Target, shikimate kinase from Bombilactobacillus: MMDIVLTGFMGSGKTTIGPLLAQELRLPFFDLDVQIVQLTGCSIVELFEDGENYFRQKEQEVLQKVIKQPGVLALGGGTPTRPSNRELLRHSGAQIILLEAQIQTIWQRLQQTQVQRPLVQTKDQLVALKKQRQKNYQQVANLCVQTDNYTPQQVVKQIAEQVLILRGSENYRN

Starting nanobody (VHH), numbered sequentially along the chain: QVQLVESGGGLVQVGGSLRLSCVVSGSDFSSYNVGWYRQAPGKRREMVADIRDNGLIAYAGSVKGRFTISRDNAKKTSYLQMNNVKPEDTGVYYCRLSGDSEYWGQGTQVTVSS

Every structure and binding effect described here is predicted by computation, not measured.

## Candidate 1: N54S+E102G

What follows from shrinking the binder's Asn54 in CDR2 and removing an acidic side chain from CDR3?

Result: N54S+E102G is predicted to be helpful and becomes the incumbent, the design on which further swaps are made. Asn54 rests against the target's Tyr150 and hydrogen-bonds to it through the backbone, whereas Ser54 only grazes target Tyr150 and Gln154. Neither Glu nor Gly at binder position 102 keeps a lasting contact. The contacts do not explain the gain, and neither swap can take sole credit.

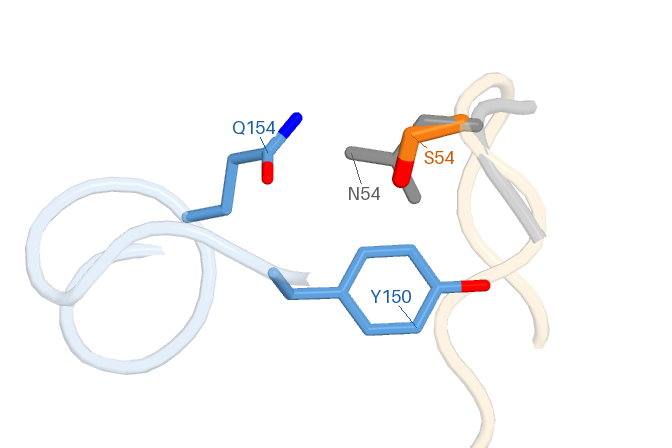
N54S is shown with the old side chain in gray, the new one in orange, and target Tyr150 and Gln154 in blue. The close-ups each come from a single predicted structure, whose polar contacts are dashed; the description keeps to bonds found in a majority of the models.

## Candidate 2: L56F

How does an aromatic ring fare in place of the binder's Leu56 in CDR2?

Result: L56F brings a large predicted loss. Leu56 nestles among target Tyr150, Gln154, Val155 and Gln158, where a loop meets a helix, and its backbone hydrogen-bonds to Tyr150. With Phe, the binder cannot be placed reliably on the target. Both side chains are hydrophobic, so the ring's bulk or flat shape is the likely difficulty.

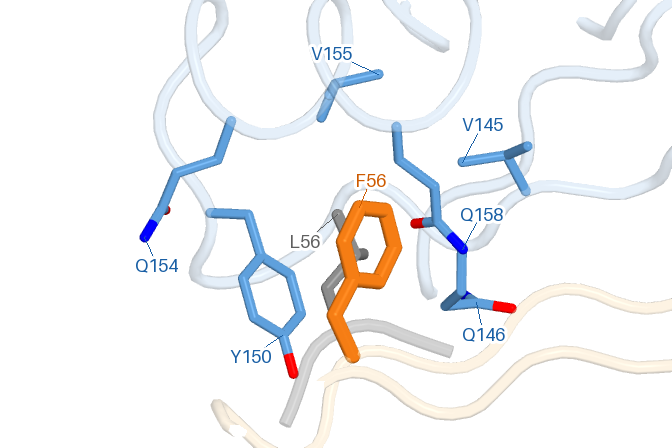
L56F is shown among target Tyr150, Gln154, Val155 and Gln158.

## Candidate 3: G55L

What happens when the binder's Gly55 in CDR2 acquires a leucine side chain?

Result: G55L is expected to reduce affinity sharply. Gly55 makes a backbone hydrogen bond to target Tyr150, and the variant has no dependable binding arrangement. Glycine permits backbone angles that other residues resist, so leucine may distort this turn or simply lack room.

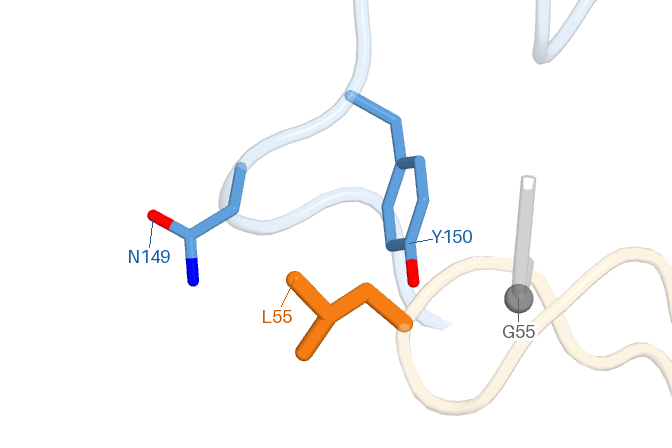
G55L is overlaid on the earlier design's pose, beside target Asn149 and Tyr150.

## Candidate 4: D50T

What does a neutral threonine do in place of the binder's Asp50 in CDR2?

Result: With D50T, the modelled interface deteriorates greatly. Asp50 hydrogen-bonds to Gln158 and Gln162 on the target helix, despite lying near the similarly charged Glu161. Thr50 keeps only a bond to Gln158. Binder Arg52 gains a hydrogen bond to that glutamine, but binder Ala58 leaves target Leu143, and binder Arg96 loses its salt bridge to Glu161. The aspartate's bonding appears to outweigh any repulsion.

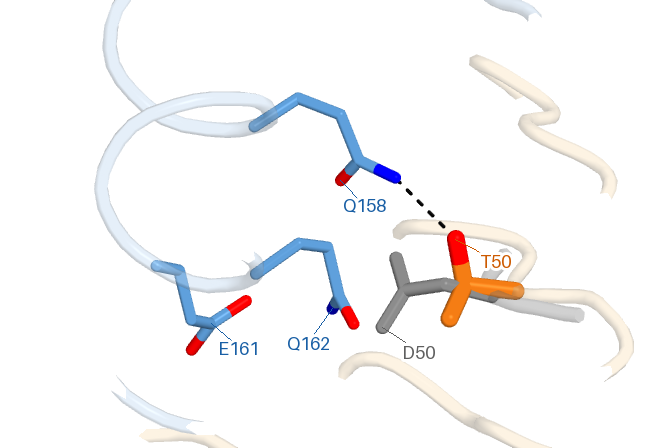
D50T is shown with target Gln158, Glu161 and Gln162.

## Candidate 5: S98I

How does the binder respond when polar Ser98 in CDR3 becomes isoleucine?

Result: S98I is expected to enhance affinity and is carried forward. Ser98 hydrogen-bonds to target Glu161, while Ile98 instead leans on target Ile165, a helical turn further along. Binder Asp50 now presses against target Gln158 and is no longer close to Glu161, although binder Arg96 gives up its salt bridge to that glutamate. Hydrophobic contact and eased repulsion plausibly more than repay the lost polar bonds.

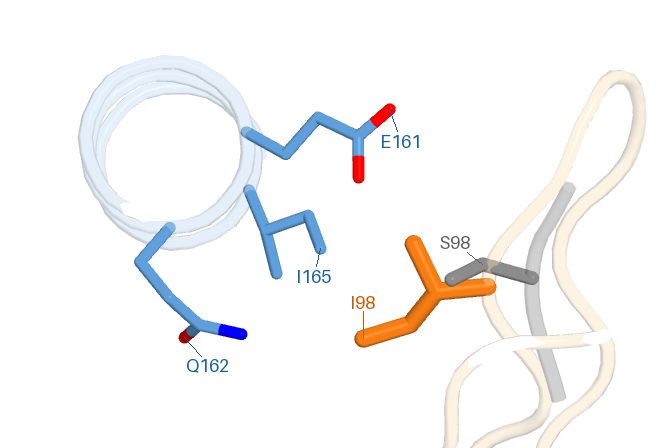
S98I is shown beside target Glu161, Gln162 and Ile165.

## Candidate 6: D50E+R52Q

What comes of lengthening the binder's Asp50 while neutralizing its CDR2 neighbor Arg52?

Result: D50E+R52Q is predicted to be very harmful. Glu50 still hydrogen-bonds to target Gln158 and Gln162, but fits them less closely and brings its charge near target Glu161. Gln52 stays against Gln158 without arginine's salt bridge to Glu161. Binder Asn33 and Ile57 gain hydrogen bonds, yet binder Tyr37 and Arg96 leave target Ile165, and Tyr37 loses its bond to Gln162. Poorer charge matching is a plausible cause, though the swaps are not separated.

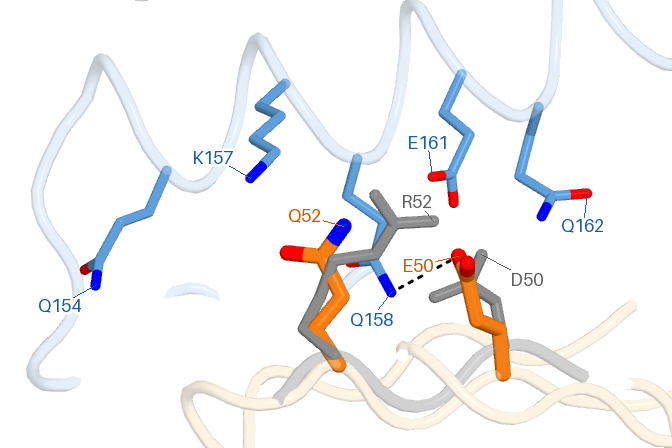
D50E+R52Q is shown with target Gln158, Glu161 and Gln162.

## Candidate 7: R52T+Y59K

Suppose CDR2 gives up a positive charge at position 52 and gains one at 59: what happens?

Result: The predicted loss for R52T+Y59K is large. In the incumbent, Arg52 lies along target Gln158 and pairs with Glu161, while binder Tyr59 bonds backbone to backbone with target Cys144. No trustworthy complex emerges for the variant. Threonine cannot supply the salt bridge, but Lys59 may also contribute.

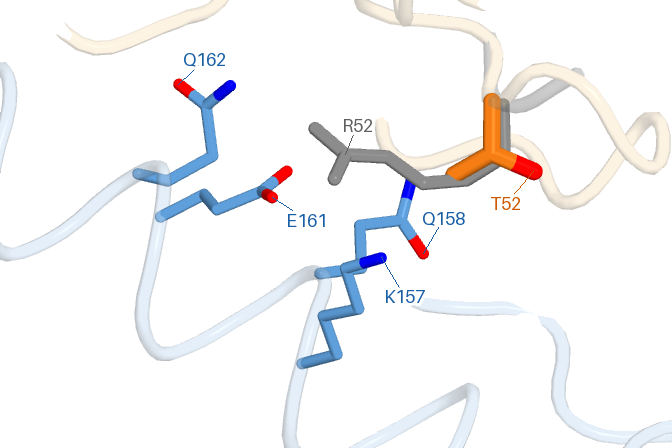
R52T is shown near target Lys157, Gln158, Glu161 and Gln162.

## Candidate 8: R52W+S54T

How do tryptophan at position 52 and threonine at 54 suit the binder's CDR2?

Result: R52W+S54T is expected to reduce affinity severely. The variant's placement is too uncertain to read new contacts. Ser54 only skims target Tyr150 and Gln154, so suspicion falls more on trading Arg52, the partner of target Glu161, for a bulky neutral ring. This pair cannot confirm that.

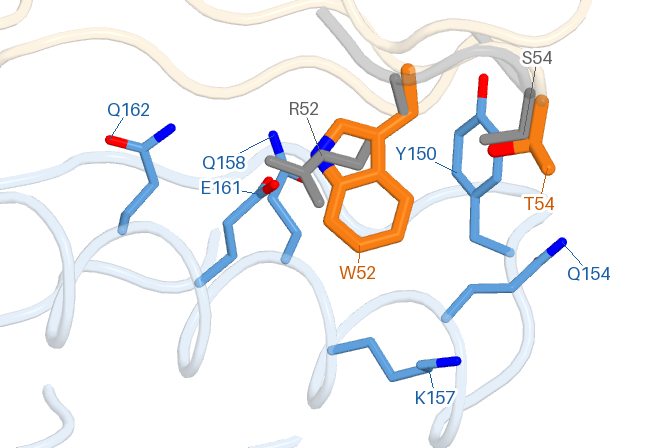
R52W+S54T is shown with target Tyr150, Gln154, Gln158 and Glu161.

## Candidate 9: L56I+I98V

What is the effect of conservative hydrophobic swaps in CDR2 and CDR3 together?

Result: L56I+I98V gives a steep predicted loss. Binder Leu56 fits among target Tyr150, Gln154, Val155 and Gln158, and binder Ile98 meets target Ile165. The variant finds no convincing position. Isoleucine branches closer to the backbone than leucine, and valine is a carbon shorter than isoleucine, so either swap could spoil a close fit.

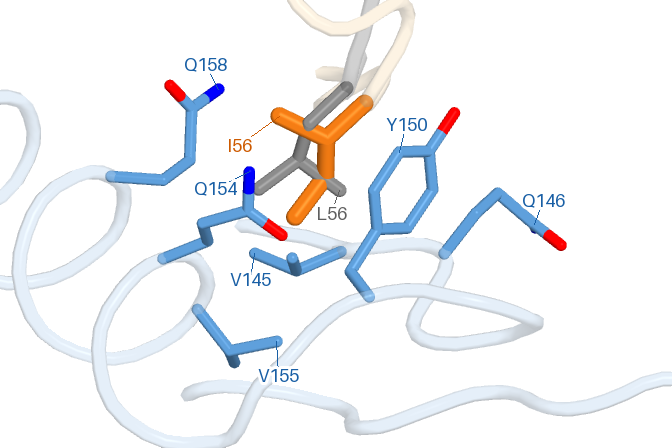
L56I is shown among target Tyr150, Gln154, Val155 and Gln158.

## Candidate 10: Y59L

What changes when leucine replaces the binder's aromatic Tyr59 in CDR2?

Result: Y59L is predicted to be harmless but offers no clear gain, so the incumbent stays. Both residues form the same main-chain hydrogen bond with Cys144 in a target strand. That bond does not use the side chain, which probably explains the tolerance.

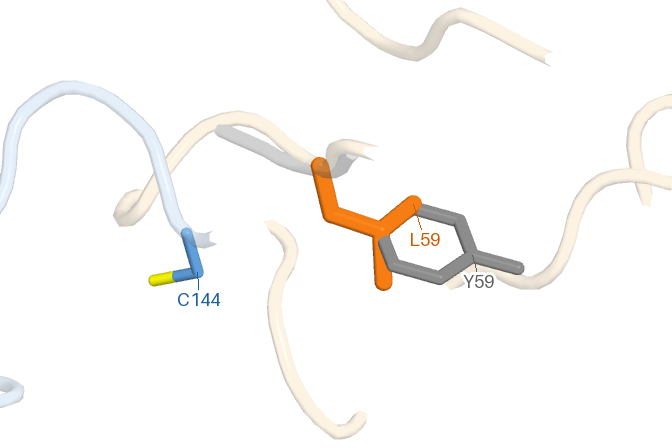
Y59L is shown next to target Cys144.

## Candidate 11: S54F+L56R

How does CDR2 fare with a ring at position 54 and a positive charge at 56?

Result: S54F+L56R is predicted to be strongly harmful. The incumbent's Ser54 brushes target Tyr150 and Gln154, and its Leu56 lodges between those residues, Val155 and Gln158. The variant yields no reliable complex. Arginine likely suits this partly hydrophobic niche poorly, although crowding by Phe54 is also possible.

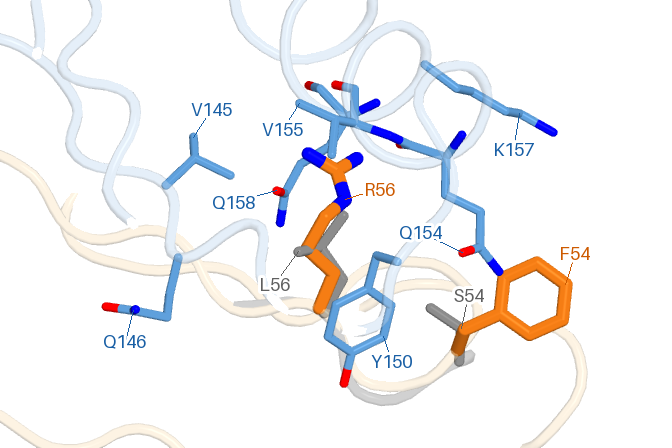
S54F+L56R is overlaid on the earlier design's pose, with target Tyr150, Gln154, Val155 and Gln158.

## Candidate 12: A58I+Y59V

What do branched hydrophobic side chains do at the adjacent CDR2 positions 58 and 59?

Result: The modelled interface deteriorates markedly with A58I+Y59V. Ala58 touches target Leu143 and Gln158, and Ile58 extends this to Val145 and Gln162. Val59 preserves the backbone bond to target Cys144. However, binder Tyr37 and Met47 lose contacts with Gln162, and binder Asp50 loses its backbone bond to Gln158. The larger Ile58 may wedge the surfaces apart, gaining contacts at its neighbors' expense, but it is not tested alone.

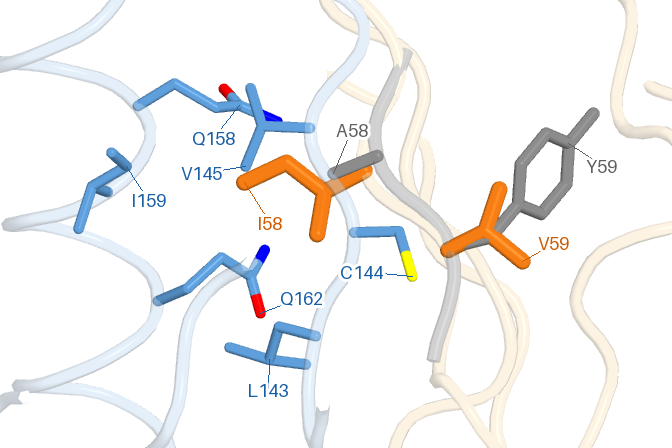
A58I+Y59V is shown with target Leu143, Cys144, Val145, Gln158 and Gln162.

## Candidate 13: Y59L+R96L

What happens with leucine at both position 59 in CDR2 and position 96 in CDR3?

Result: With Y59L+R96L, the modelled interface improves, and both swaps enter the incumbent. Leu59 retains the backbone bond to target Cys144, and Leu96 sits against target Ile165 as arginine did. The new contacts lie in the target's C-terminal tail: binder Ile98 meets Tyr172, binder Gly102 bonds backbone to backbone with Asn171, and binder Trp104 hydrogen-bonds to the backbone of Tyr172. Since Y59L alone makes little difference, R96L is the likely driver. A compact, uncharged side chain may let the tail settle against CDR3.

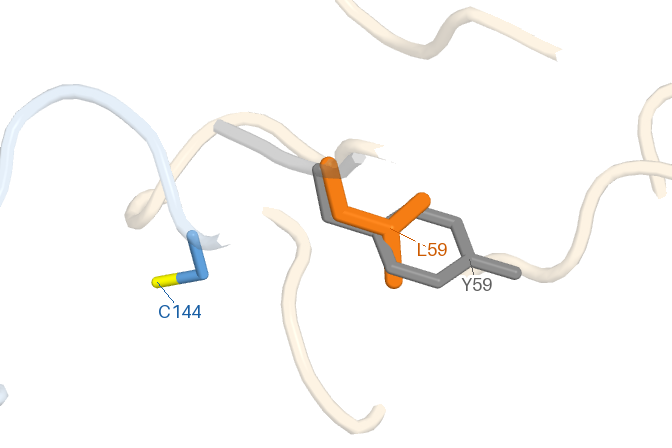
Y59L is shown beside target Cys144.

## Candidate 14: A58K

How does lysine behave in place of the binder's Ala58 in CDR2?

Result: A58K causes a major predicted loss. Alanine's methyl group tucks against target Leu143 and Gln158, between strand and helix. With lysine, the binding geometry becomes uncertain. Together with candidate 12, this suggests limited room, and burying a charge would add a further cost.

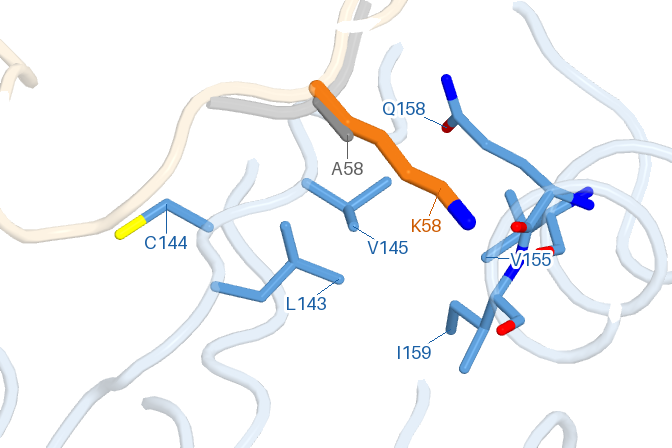
A58K is overlaid on the earlier design's pose, near target Leu143, Val145 and Gln158.

## Candidate 15: L56R+G102R

What follows from placing arginine at position 56 in CDR2 and position 102 in CDR3?

Result: L56R+G102R is expected to reduce affinity greatly. The variant has no credible placement. It replaces the leucine seated by target Tyr150 and Val155, and the glycine whose backbone pairs with target Asn171. Either could matter, though every candidate that replaces Leu56 fares badly.

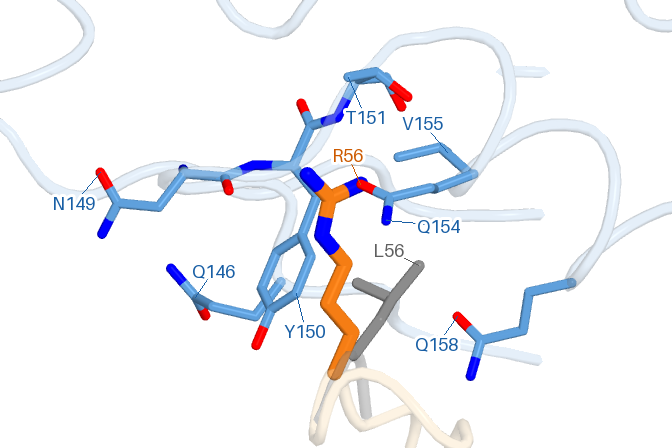
L56R is overlaid on the earlier design's pose, among target Tyr150, Gln154, Val155 and Gln158.

## Candidate 16: R52S+L96R

What if the binder's Arg52 in CDR2 becomes serine while arginine returns to position 96 in CDR3?

Result: R52S+L96R is predicted to be highly harmful. Serine is too short and lacks the charge to imitate Arg52 against target Gln158 and Glu161, and L96R undoes the apparently useful swap beside target Ile165. With no well-defined complex, the loss cannot be divided between them.

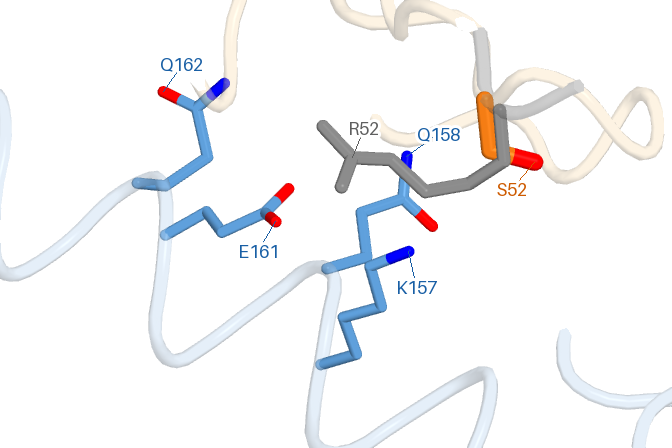
R52S is shown with target Lys157, Gln158, Glu161 and Gln162.

## Candidate 17: R52K

How does lysine compare with arginine at the binder's CDR2 position 52?

Result: R52K produces a large predicted loss. Arg52 runs along target Gln158 to pair with Glu161, but the lysine variant cannot be positioned with confidence. Positive charge alone thus seems insufficient. Arginine's reach and its flat, hydrogen-bonding guanidinium group may be what this site needs.

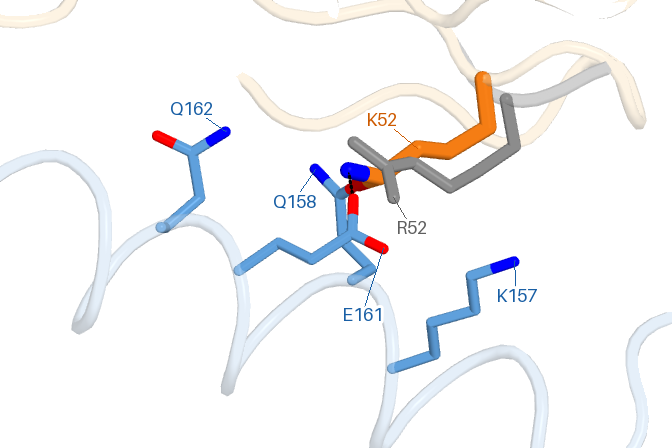
R52K is shown beside target Lys157, Gln158, Glu161 and Gln162.

## Candidate 18: L96V+Y103Q

What comes of shortening the binder's Leu96 and replacing Tyr103 with glutamine, both in CDR3?

Result: L96V+Y103Q is predicted to be harmful, and the incumbent stands. Val96 no longer reaches target Ile165, while neither residue at binder position 103 holds a steady contact. Binder Ile98 also leaves Ile165, and binder Gly102 and Trp104 lose their bonds to the target's tail. Leucine's length may support this whole patch, though an indirect effect of Y103Q remains possible.

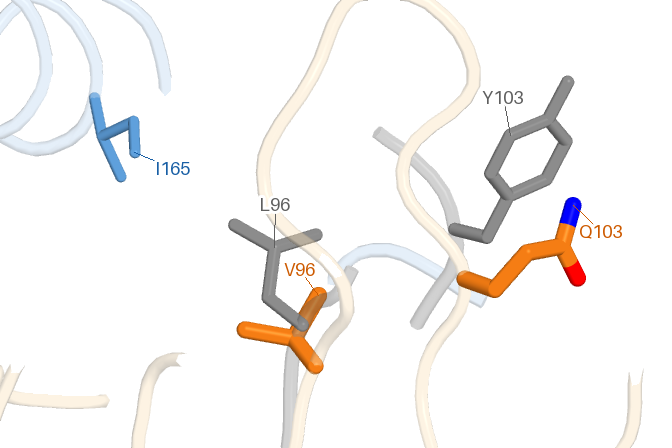
L96V+Y103Q is shown with target Ile165.

## The resulting design

The overall best is candidate 13, which carries N54S+Y59L+R96L+S98I+E102G and shows a large predicted gain over the start, with a confidently modelled interface.

Its sequence is: QVQLVESGGGLVQVGGSLRLSCVVSGSDFSSYNVGWYRQAPGKRREMVADIRDSGLIALAGSVKGRFTISRDNAKKTSYLQMNNVKPEDTGVYYCLLIGDSGYWGQGTQVTVSS

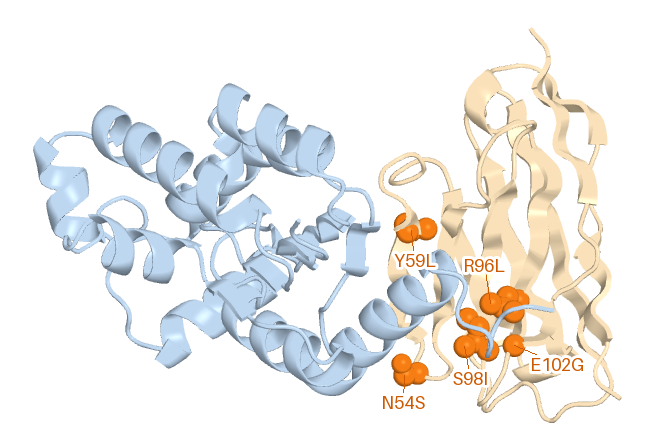
The whole final complex is shown with the target in pale blue, the binder in pale orange, and side chains that differ from the start as orange spheres.

The predictions favor a CDR2 that closely fits the target helix and its surroundings. On the binder, that means Asp50 bonding to target Gln158 and Gln162, Arg52 pairing with target Glu161, glycine at 55, leucine at 56 beside target Tyr150 and Val155, and a small alanine at 58. Binder position 59 holds target Cys144 through its backbone and accepts either tyrosine or leucine. Framework residues Tyr37, Met47, Gly61, Lys64 and Trp104 add contacts, but no swap tests them.

In CDR3, the predictions favor hydrophobic side chains long enough to reach target Ile165, namely Leu96 and Ile98, with the backbone of binder Gly102 meeting the target's tail. They argue against enlarging binder positions 55 or 58, shortening 96 or 98, and replacing Asp50, Arg52 or Leu56, even with close chemical relatives, although some of these cautions rest on paired swaps.